The binder covers a patch of the target, a PTS EIIB type-3 domain-containing protein from Anaerolineae, where a glycine-rich loop runs into a helix bearing exposed methionine and phenylalanine side chains. The patch continues across a neighboring loop to a second helix, which offers a leucine and some accessible backbone.

Target sequence: MSMYKVLIVCQGGMSSSFVVNKIKAAFRDHNEEIEMHAYAAMELVDYIDEVETVLVAPNVTYMMDNIEATCKAHGMEPIVIPLDYYGQMDGEAIRKLIIDSKK

Starting binder, an 81-residue minibinder: SRRAKLEAVVAFIRNIGKEAFPDSPPEAMDVVERFADDVGASPGRFDELAAKYHRELREEADPDIVDEFFREVTTLWRATQ

The two are predicted to dock like this:
């Protein structure tokens, strides 16, 4: 199984760290490897070529026009994390979003 | 739906609180739970409730962590309104 290379666009702060940890734990529980980093919307252009999946936290959807434009310029579509997954910090549900994005 | 969004933010308050205050006395999580309950019951009072519980939680936990907790919750709340 190939390594998953994922970027999450987020506001920063404690919630992004907690959610990233939950996602990494879900991948570890399935014996799957993930490389995942959190970046601000303004940083996306600098790292987007290094990843296969771009997730968007619900607290940065006000930047969605910019995020979508950057992703499309690089042949990608961003995936917004549903508010309920983010609120529950549901790493397994978010893992499924990532897995399904590669199919 | 508005109810689903409210439930998600209420869950966020509880879950981020559990992660943010692992070394704090149980009084800290008691404040977090009351904040979550009150937001769920009276969402129109969010700003008032956030200010009230911000002051209360700073008495029970590290003020820098408390300040960041309320910034996170308020940011998500506003993004869903």
């Amino acid at each position: 199984m190939s390594m998953y290379k994922v970027l999450i666009v987020c506001q920063g702060g404690m919630s992004s760290s907690f959610v990233v940890n939950k996602i990494k734990a879900a991948f570890r529980d399935h014996n799957e490897e993930i490389e995942m980093h959190a970046y601000a919307a303004m940083e996306l252009v600098d790292y987007i070529d290094e990843v296969e999946t771009v997730l968007v936290a619900p607290n940065v959807t006000y930047m969605m026009d910019n995020i979508e434009a950057t992703c499309k310029a690089h042949g990608m579509e961003p995936i917004v994390i549903p508010l309920d997954y983010y609120g529950q910090m549901d790493g397994e549900a978010i893992r499924k979003l990532i897995i399904d994005s590669k199919k | 739906s508005r109810r689903a969004k409210l439930e998600a933010v209420v869950a966020f308050i509880r879950n981020i609180g559990k992660e943010a205050f692992p070394d704090s006395p149980p009084e800290a999580m008691d404040v977090v739970e009351r904040f979550a309950d009150d937001v769920g019951a009276s969402p129109g009072r969010f700003d008032e409730l956030a200010a009230k519980y911000h002051r209360e939680l700073r008495e029970e936990a590290d003020p820098d962590i408390v300040d960041e907790f309320f910034r996170e919750v308020t940011t998500l709340w506003r993004a869903t309104q």

The binder's helix 1 runs from the target's Leu83 past Gly87 to Phe18 and Lys22, while its helix 4 reaches from the target's Met14 and Ser15 to Pro58, Asn59 and Leu83. All structures and shifts in binding described here come from computation, with nothing measured. Each variant is made from the baseline, meaning the best design so far, and compared with it.

## Variant 1: F12A

F12A ranks worse than the starting design. The binder's Phe12, in helix 1, rests against the target's Ser15, Tyr86 and Gly87 and makes a backbone hydrogen bond to Gly87. Alanine only touches Gly87, without that bond, and the binder's Glu72 also loses some of its hold on the target. Removing the ring probably leaves a hollow in the middle of the interface.

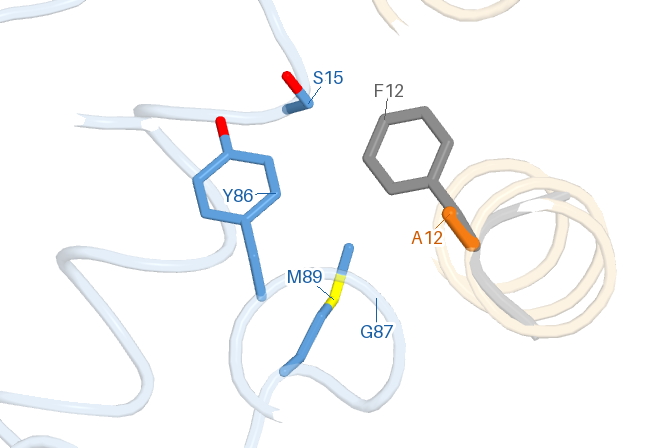
F12A beside the target's Ser15, Tyr86, Gly87 and Met89, with the old side chain gray, the new one orange and target residues blue. Dashes in these pictures mark polar contacts in a single prediction; a bond that most other predictions lack is treated as absent in the text.

## Variant 2: A8R

A8R scores far below the baseline. The binder's Ala8 sits a turn earlier in helix 1, against the target's Leu83 and Asp84. Arginine keeps those contacts and adds a salt bridge to Asp84, but the binder's Glu72 loses its hydrogen bond to the target's Ser15 backbone. The likely lesson is that this spot has little room, and a matching charge cannot pay for the bulk.

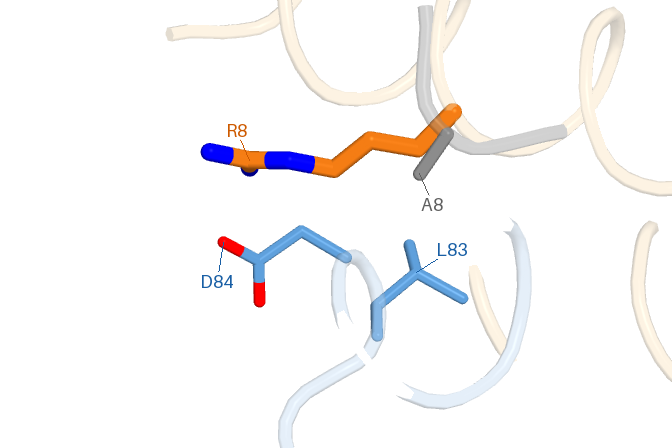
A8R with the target's Leu83 and Asp84.

## Variant 3: E19F and E72K

Together, E19F and E72K are computed to be strongly unfavorable, and the binder can no longer be placed reliably. In the baseline, its Glu19 forms a salt bridge with the target's Lys22, and its Glu72 hydrogen-bonds to the target's Ser15 side chain and the backbone of Met14 and Ser15. Those backbone NH groups start a helix, a setting that generally welcomes negative charge. Lysine seems a poor match, though either change could contribute.

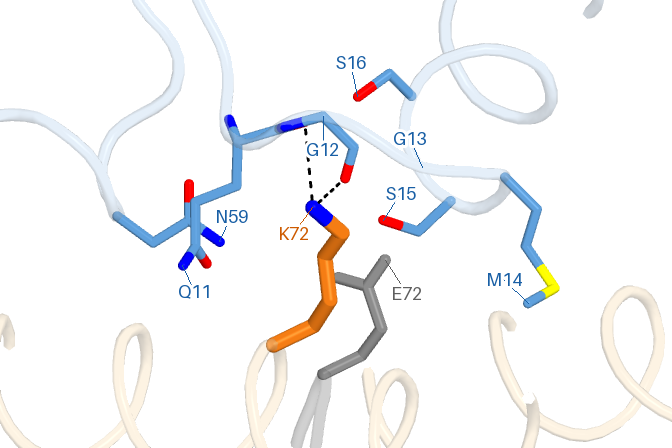
E72K with the target's Gln11-to-Ser16 stretch and Asn59.

## Variant 4: I16L

I16L ranks better and becomes the baseline. At this helix 1 position, both side chains contact the target's Met14, Ser15, Phe18 and Met89, while the binder's Ala20 loses touch with Phe18. The contacts therefore don't explain the gain. Leucine generally suits a helix better than beta-branched isoleucine, and it may also fit this greasy surface more comfortably.

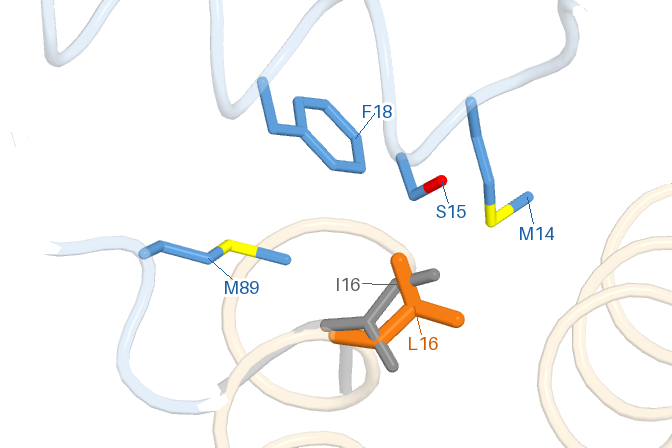
I16L among the target's Met14, Ser15, Phe18 and Met89.

## Variant 5: A8L and E19D

The combination of A8L and E19D ranks far worse, with no dependable model of the complex. Leucine may crowd the spot where the binder's Ala8 meets the target's Leu83 and Asp84. Aspartate keeps the charge of the binder's Glu19 but has less reach toward the target's Lys22. The two effects cannot be separated here.

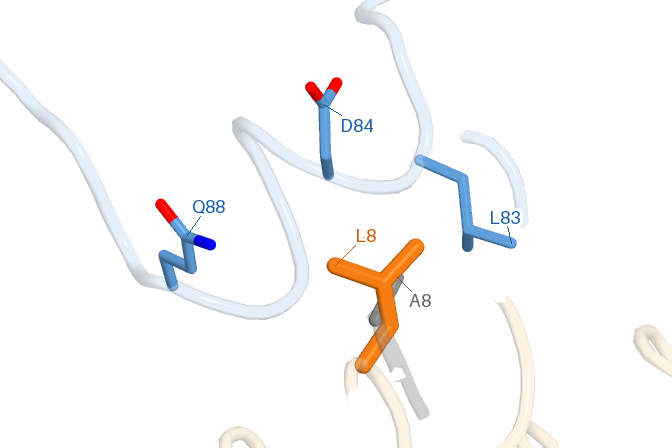
A8L near the target's Leu83, Asp84 and Gln88.

## Variant 6: K5L

K5L scores below the baseline. Like the lysine it replaces near the start of helix 1, leucine touches the target's Leu83. However, the binder's Thr80 loses contact with Leu83, and its Glu68 loses a hydrogen bond to the target's Met14 backbone. The new side chain may shift the binder slightly without gaining any partner in return.

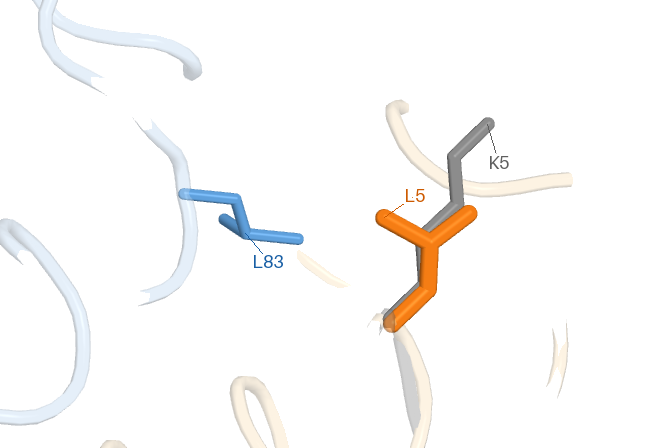
K5L next to the target's Leu83.

## Variant 7: E68R

With E68R, the ranking is essentially unchanged, so the glutamate stays. The binder's Glu68, in helix 4, lies against the target's Met14 and hydrogen-bonds to its backbone. Arginine keeps the contact and drops the bond. Since even reversing the charge makes little difference, that bond probably contributes little.

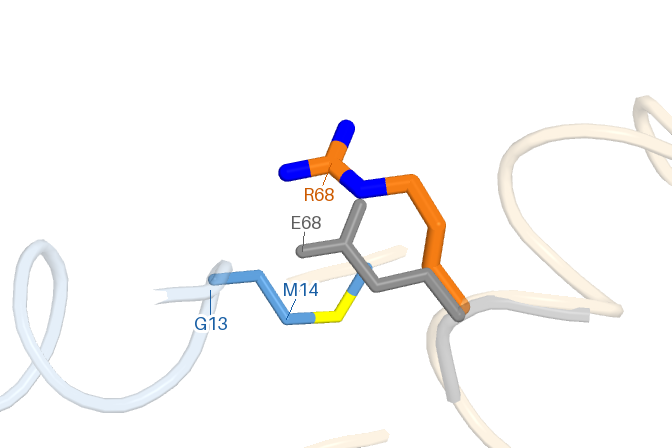
E68R beside the target's Gly13 and Met14.

## Variant 8: A11H and A20W

Pairing A11H with A20W is computed to be highly unfavorable. In helix 1, His11 reaches the target's Gln88, which alanine only grazed, and Trp20 adds the target's Phe18 to alanine's contact with Met14. Meanwhile, the binder's Leu16 and Glu68 both lose Met14. The tryptophan may be wedging them away from it, although the histidine could share the blame.

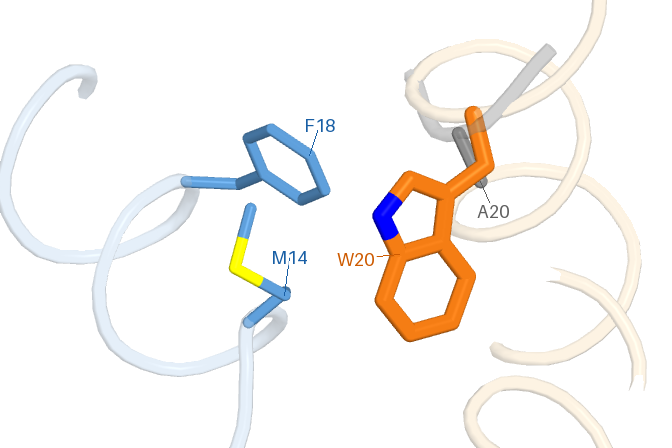
A20W with the target's Met14 and Phe18.

## Variant 9: A11F and I65E

A11F with I65E lands far below the baseline in score. The binder's Phe11 makes fuller contact with the target's Gln88 than alanine did, while position 65 in helix 4 only skims the target's Met14 before and after. These contacts offer no clear explanation. A partly exposed ring or a charge near methionine could each be costly.

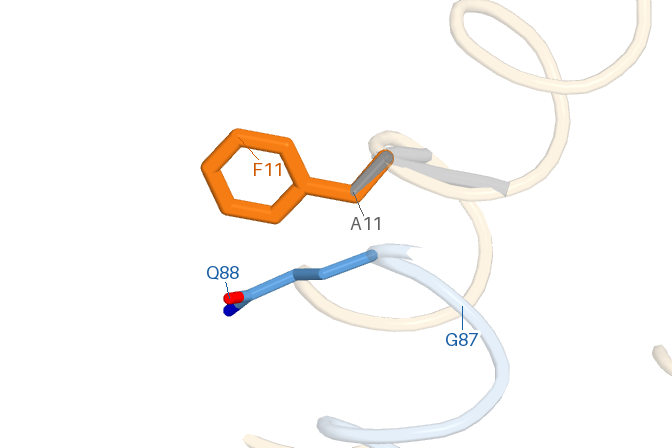
A11F near the target's Gly87 and Gln88.

## Variant 10: L16Y

L16Y scores about level with the baseline and is not kept. Tyrosine meets the same target residues as leucine: Met14, Ser15, Phe18 and Met89. Around it, the binder's Ile65 gains contact with Met14 and its Asn15 with the target's Gln88, while its Ala20 and Glu72 lose their nonpolar contact with Met14. This site apparently accommodates a ring, with gains and losses that balance.

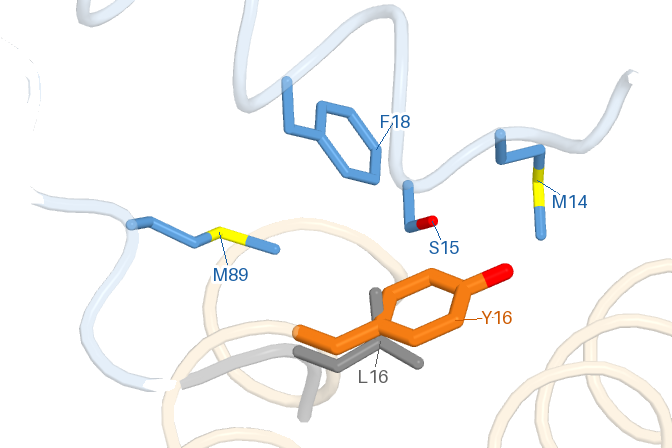
L16Y among the target's Met14, Ser15, Phe18 and Met89.

## Variant 11: F12E

F12E ranks far worse, and the binder's position becomes uncertain. In this baseline, its Phe12 is surrounded by the target's Ser15, Tyr86, Gly87 and Met89. Glutamate would put a charge in that sheltered space with no positive partner among those residues, which plausibly costs more than simply trimming the ring to alanine.

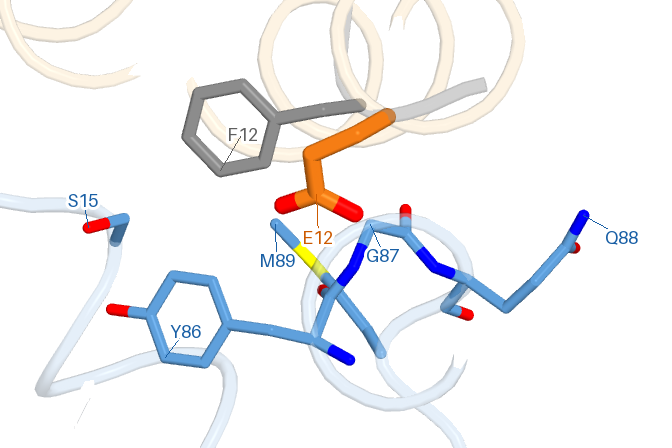
F12E laid onto the earlier design's pose, with the target's Ser15, Tyr86, Gly87, Gln88 and Met89.

## Variant 12: F12L and E68H

The variant carrying F12L and E68H scores far below the baseline. The binder's Leu12 keeps its contact and backbone bond with the target's Gly87 but loses Ser15, Tyr86 and Met89. Its His68 still touches the target's Met14, without glutamate's hydrogen bond. Because arginine is tolerated at 68, the missing ring is the likelier cause, though leucine is not tested alone.

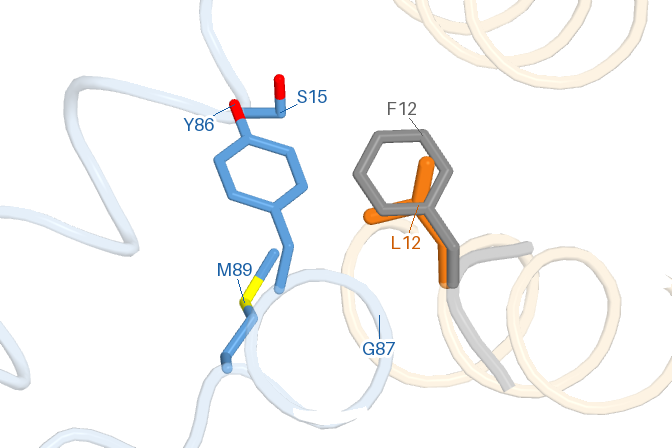
F12L with the target's Ser15, Tyr86, Gly87 and Met89.

## Variant 13: A8V and I65R

A8V plus I65R is computed to be very unfavorable. The binder's Val8 retains alanine's contacts with the target's Leu83 and Asp84, and its Arg65 comes closer to the target's Met14. Yet the binder's Lys5 loses Leu83, and its Leu76 leaves the target's Pro58 and Asn59. This fits the idea that bulk at position 8 lifts that end of the binder, but arginine may also play a part.

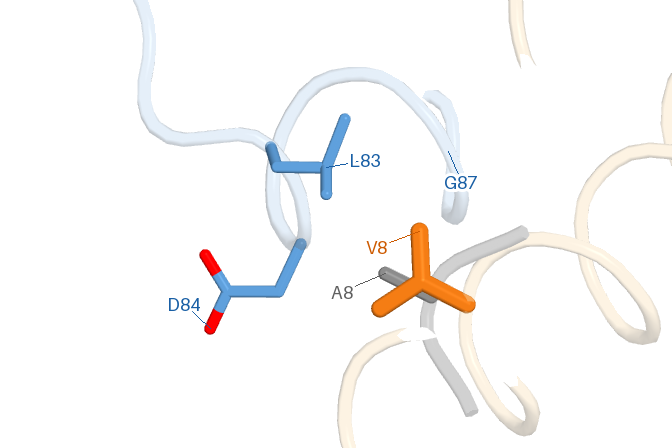
A8V beside the target's Leu83, Asp84 and Gly87.

## Variant 14: E72D and T80V

E72D and T80V together rank better, and both join Leu16 in the new baseline. The binder's Asp72 preserves glutamate's hydrogen bonds to the target's Ser15 side chain and the Met14 and Ser15 backbone, using a shorter, less flexible side chain. Its Val80 offers the target's Leu83 a methyl group in place of threonine's hydroxyl, and its Ala79 regains contact with the target's Asn59. Helix 4 may sit more snugly, but neither change can be credited individually.

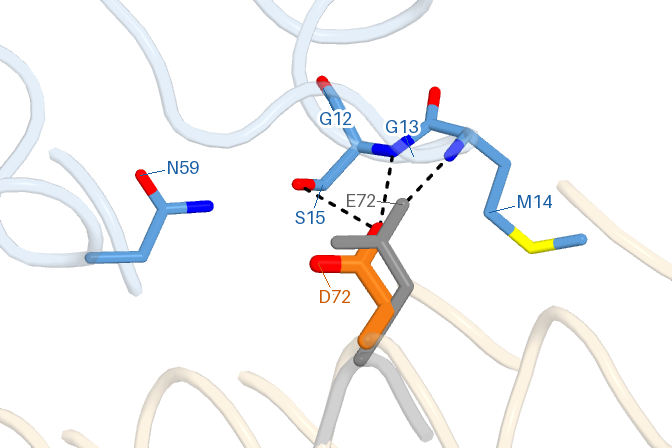
E72D with the target's Gly12, Gly13, Met14, Ser15 and Asn59.

## Variant 15: K5V and A11T

K5V with A11T leaves the score about where it was, and neither is carried forward. The binder's Val5 touches the target's Leu83 as lysine did, and its Thr11 reaches the target's Gln88. Elsewhere, the binder's Phe12 loses its backbone bond to the target's Gly87, and its Asn15 loses the target's Met89. These modest side chains seem tolerable, at least as a pair.

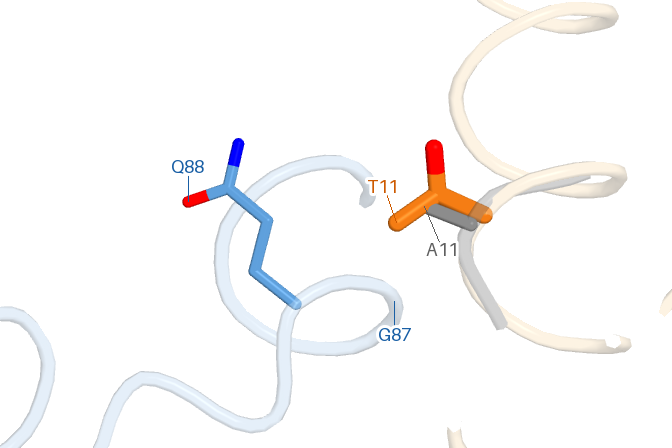
A11T near the target's Gly87 and Gln88.

## Variant 16: F12H

On its own, F12H is computed to be unfavorable. Histidine stays against the target's Tyr86 and Gly87 and makes hydrogen bonds to Ser15 and the Tyr86 backbone. It gives up phenylalanine's contact with the target's Met89 and the backbone bond to Gly87. The new polar interactions apparently fail to make up for a larger, nonpolar ring.

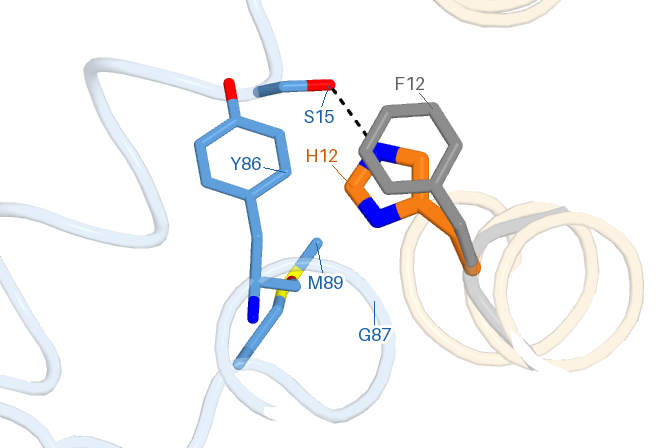
F12H with the target's Ser15, Tyr86, Gly87 and Met89.

## Variant 17: N15L and A79L

With N15L and A79L, the design ranks much worse. The binder's Asn15, in helix 1, hydrogen-bonds to the target's Gly87 backbone and touches Met89; leucine cannot make that side-chain bond and contacts Gln88 instead. In helix 4, Leu79 still meets the target's Asn59, but the binder's Leu76 no longer does. The lost bond, crowding near Asn59, or both could be responsible.

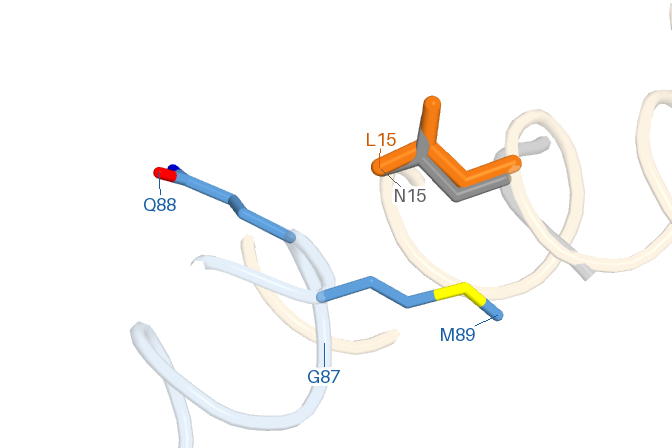
N15L beside the target's Gly87, Gln88 and Met89.

## Variant 18: A11F and D72F

A11F combined with D72F scores far below the baseline. The binder's Phe11 again reaches the target's Gln88. Its Phe72 spreads over the target's Gln11, Gly12, Gly13 and Ser15 but makes none of aspartate's hydrogen bonds, and helix 1 loses contacts with the target's Met14, Ser15 and Asp84. Covering backbone NH groups without satisfying them is probably expensive, although Phe11 also appears in another poor variant.

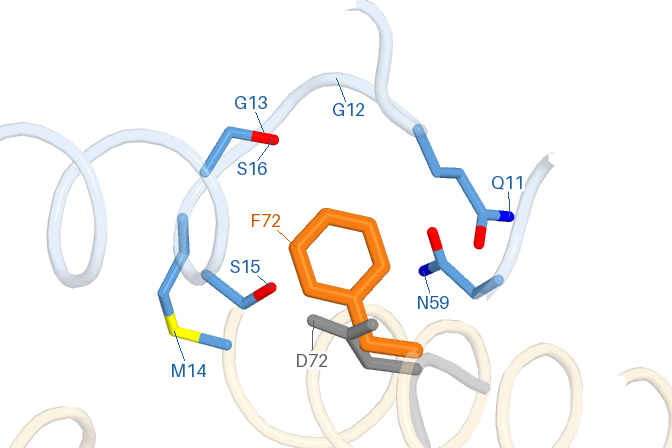
D72F with the target's Gln11-to-Ser16 stretch and Asn59.

## Variant 19: K5R and E19Q

K5R and E19Q are computed to be roughly neutral, so the baseline stands. The binder's Arg5 keeps lysine's contact with the target's Leu83. Its Gln19 remains against the target's Phe18 but loses the salt bridge to Lys22. That exposed charge pair seems dispensable, unless the arginine is masking its loss.

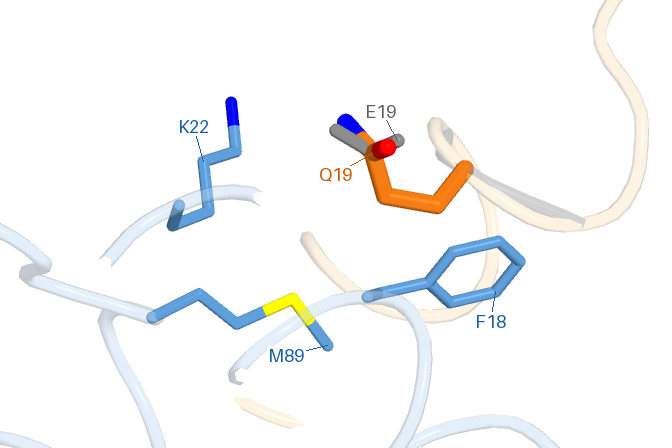
E19Q with the target's Phe18, Lys22 and Met89.

## What the target wants from a binder

The best design carries I16L, E72D and T80V. It ranks better than the start, and its interface is predicted with confidence.

Final sequence: SRRAKLEAVVAFIRNLGKEAFPDSPPEAMDVVERFADDVGASPGRFDELAAKYHRELREEADPDIVDEFFRDVTTLWRAVQ

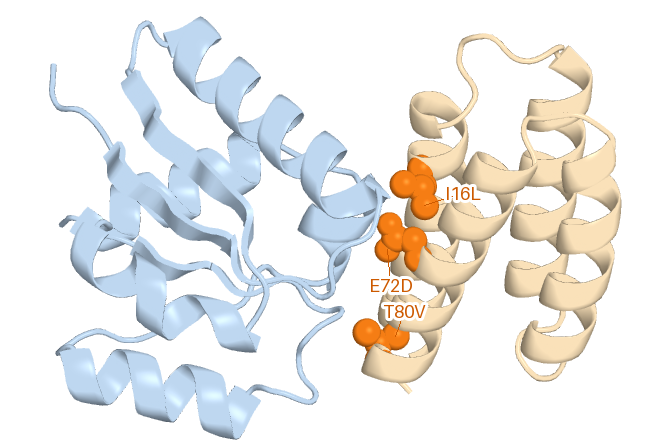
The whole final complex, with the target pale blue, the binder pale orange and side chains that differ from the start as orange spheres.

On helix 1, the predictions favor phenylalanine at binder position 12, filling the space among the target's Ser15, Tyr86, Gly87 and Met89. Position 16 suits leucine, or about equally tyrosine, against the target's Met14 and Phe18. Position 8 does best as alanine, close to the target's Leu83 and Asp84. Asparagine at 15 is worth keeping for its bond to the target's Gly87 backbone, though its only replacement comes in a pair.

On helix 4, they favor a carboxylate at 72 to meet the target's Met14 and Ser15 backbone. The best combination is aspartate there and valine at 80, against the target's Leu83, with the binder's unvaried Leu76 lying between them. Binder positions 5, 19 and 68 accept some substitutions without benefit, although leucine at 5 scores below lysine.

The predictions argue most directly against smaller or polar residues at binder position 12 and bulk at 8. On evidence from paired changes, they also discourage lysine or phenylalanine at 72, rings at 11, large side chains at 20 and 79, and charges at 65. Several such variants add contacts and still rank worse, so the modelled preference is for a close fit that keeps the nonpolar center filled and the target's exposed backbone hydrogen-bonded.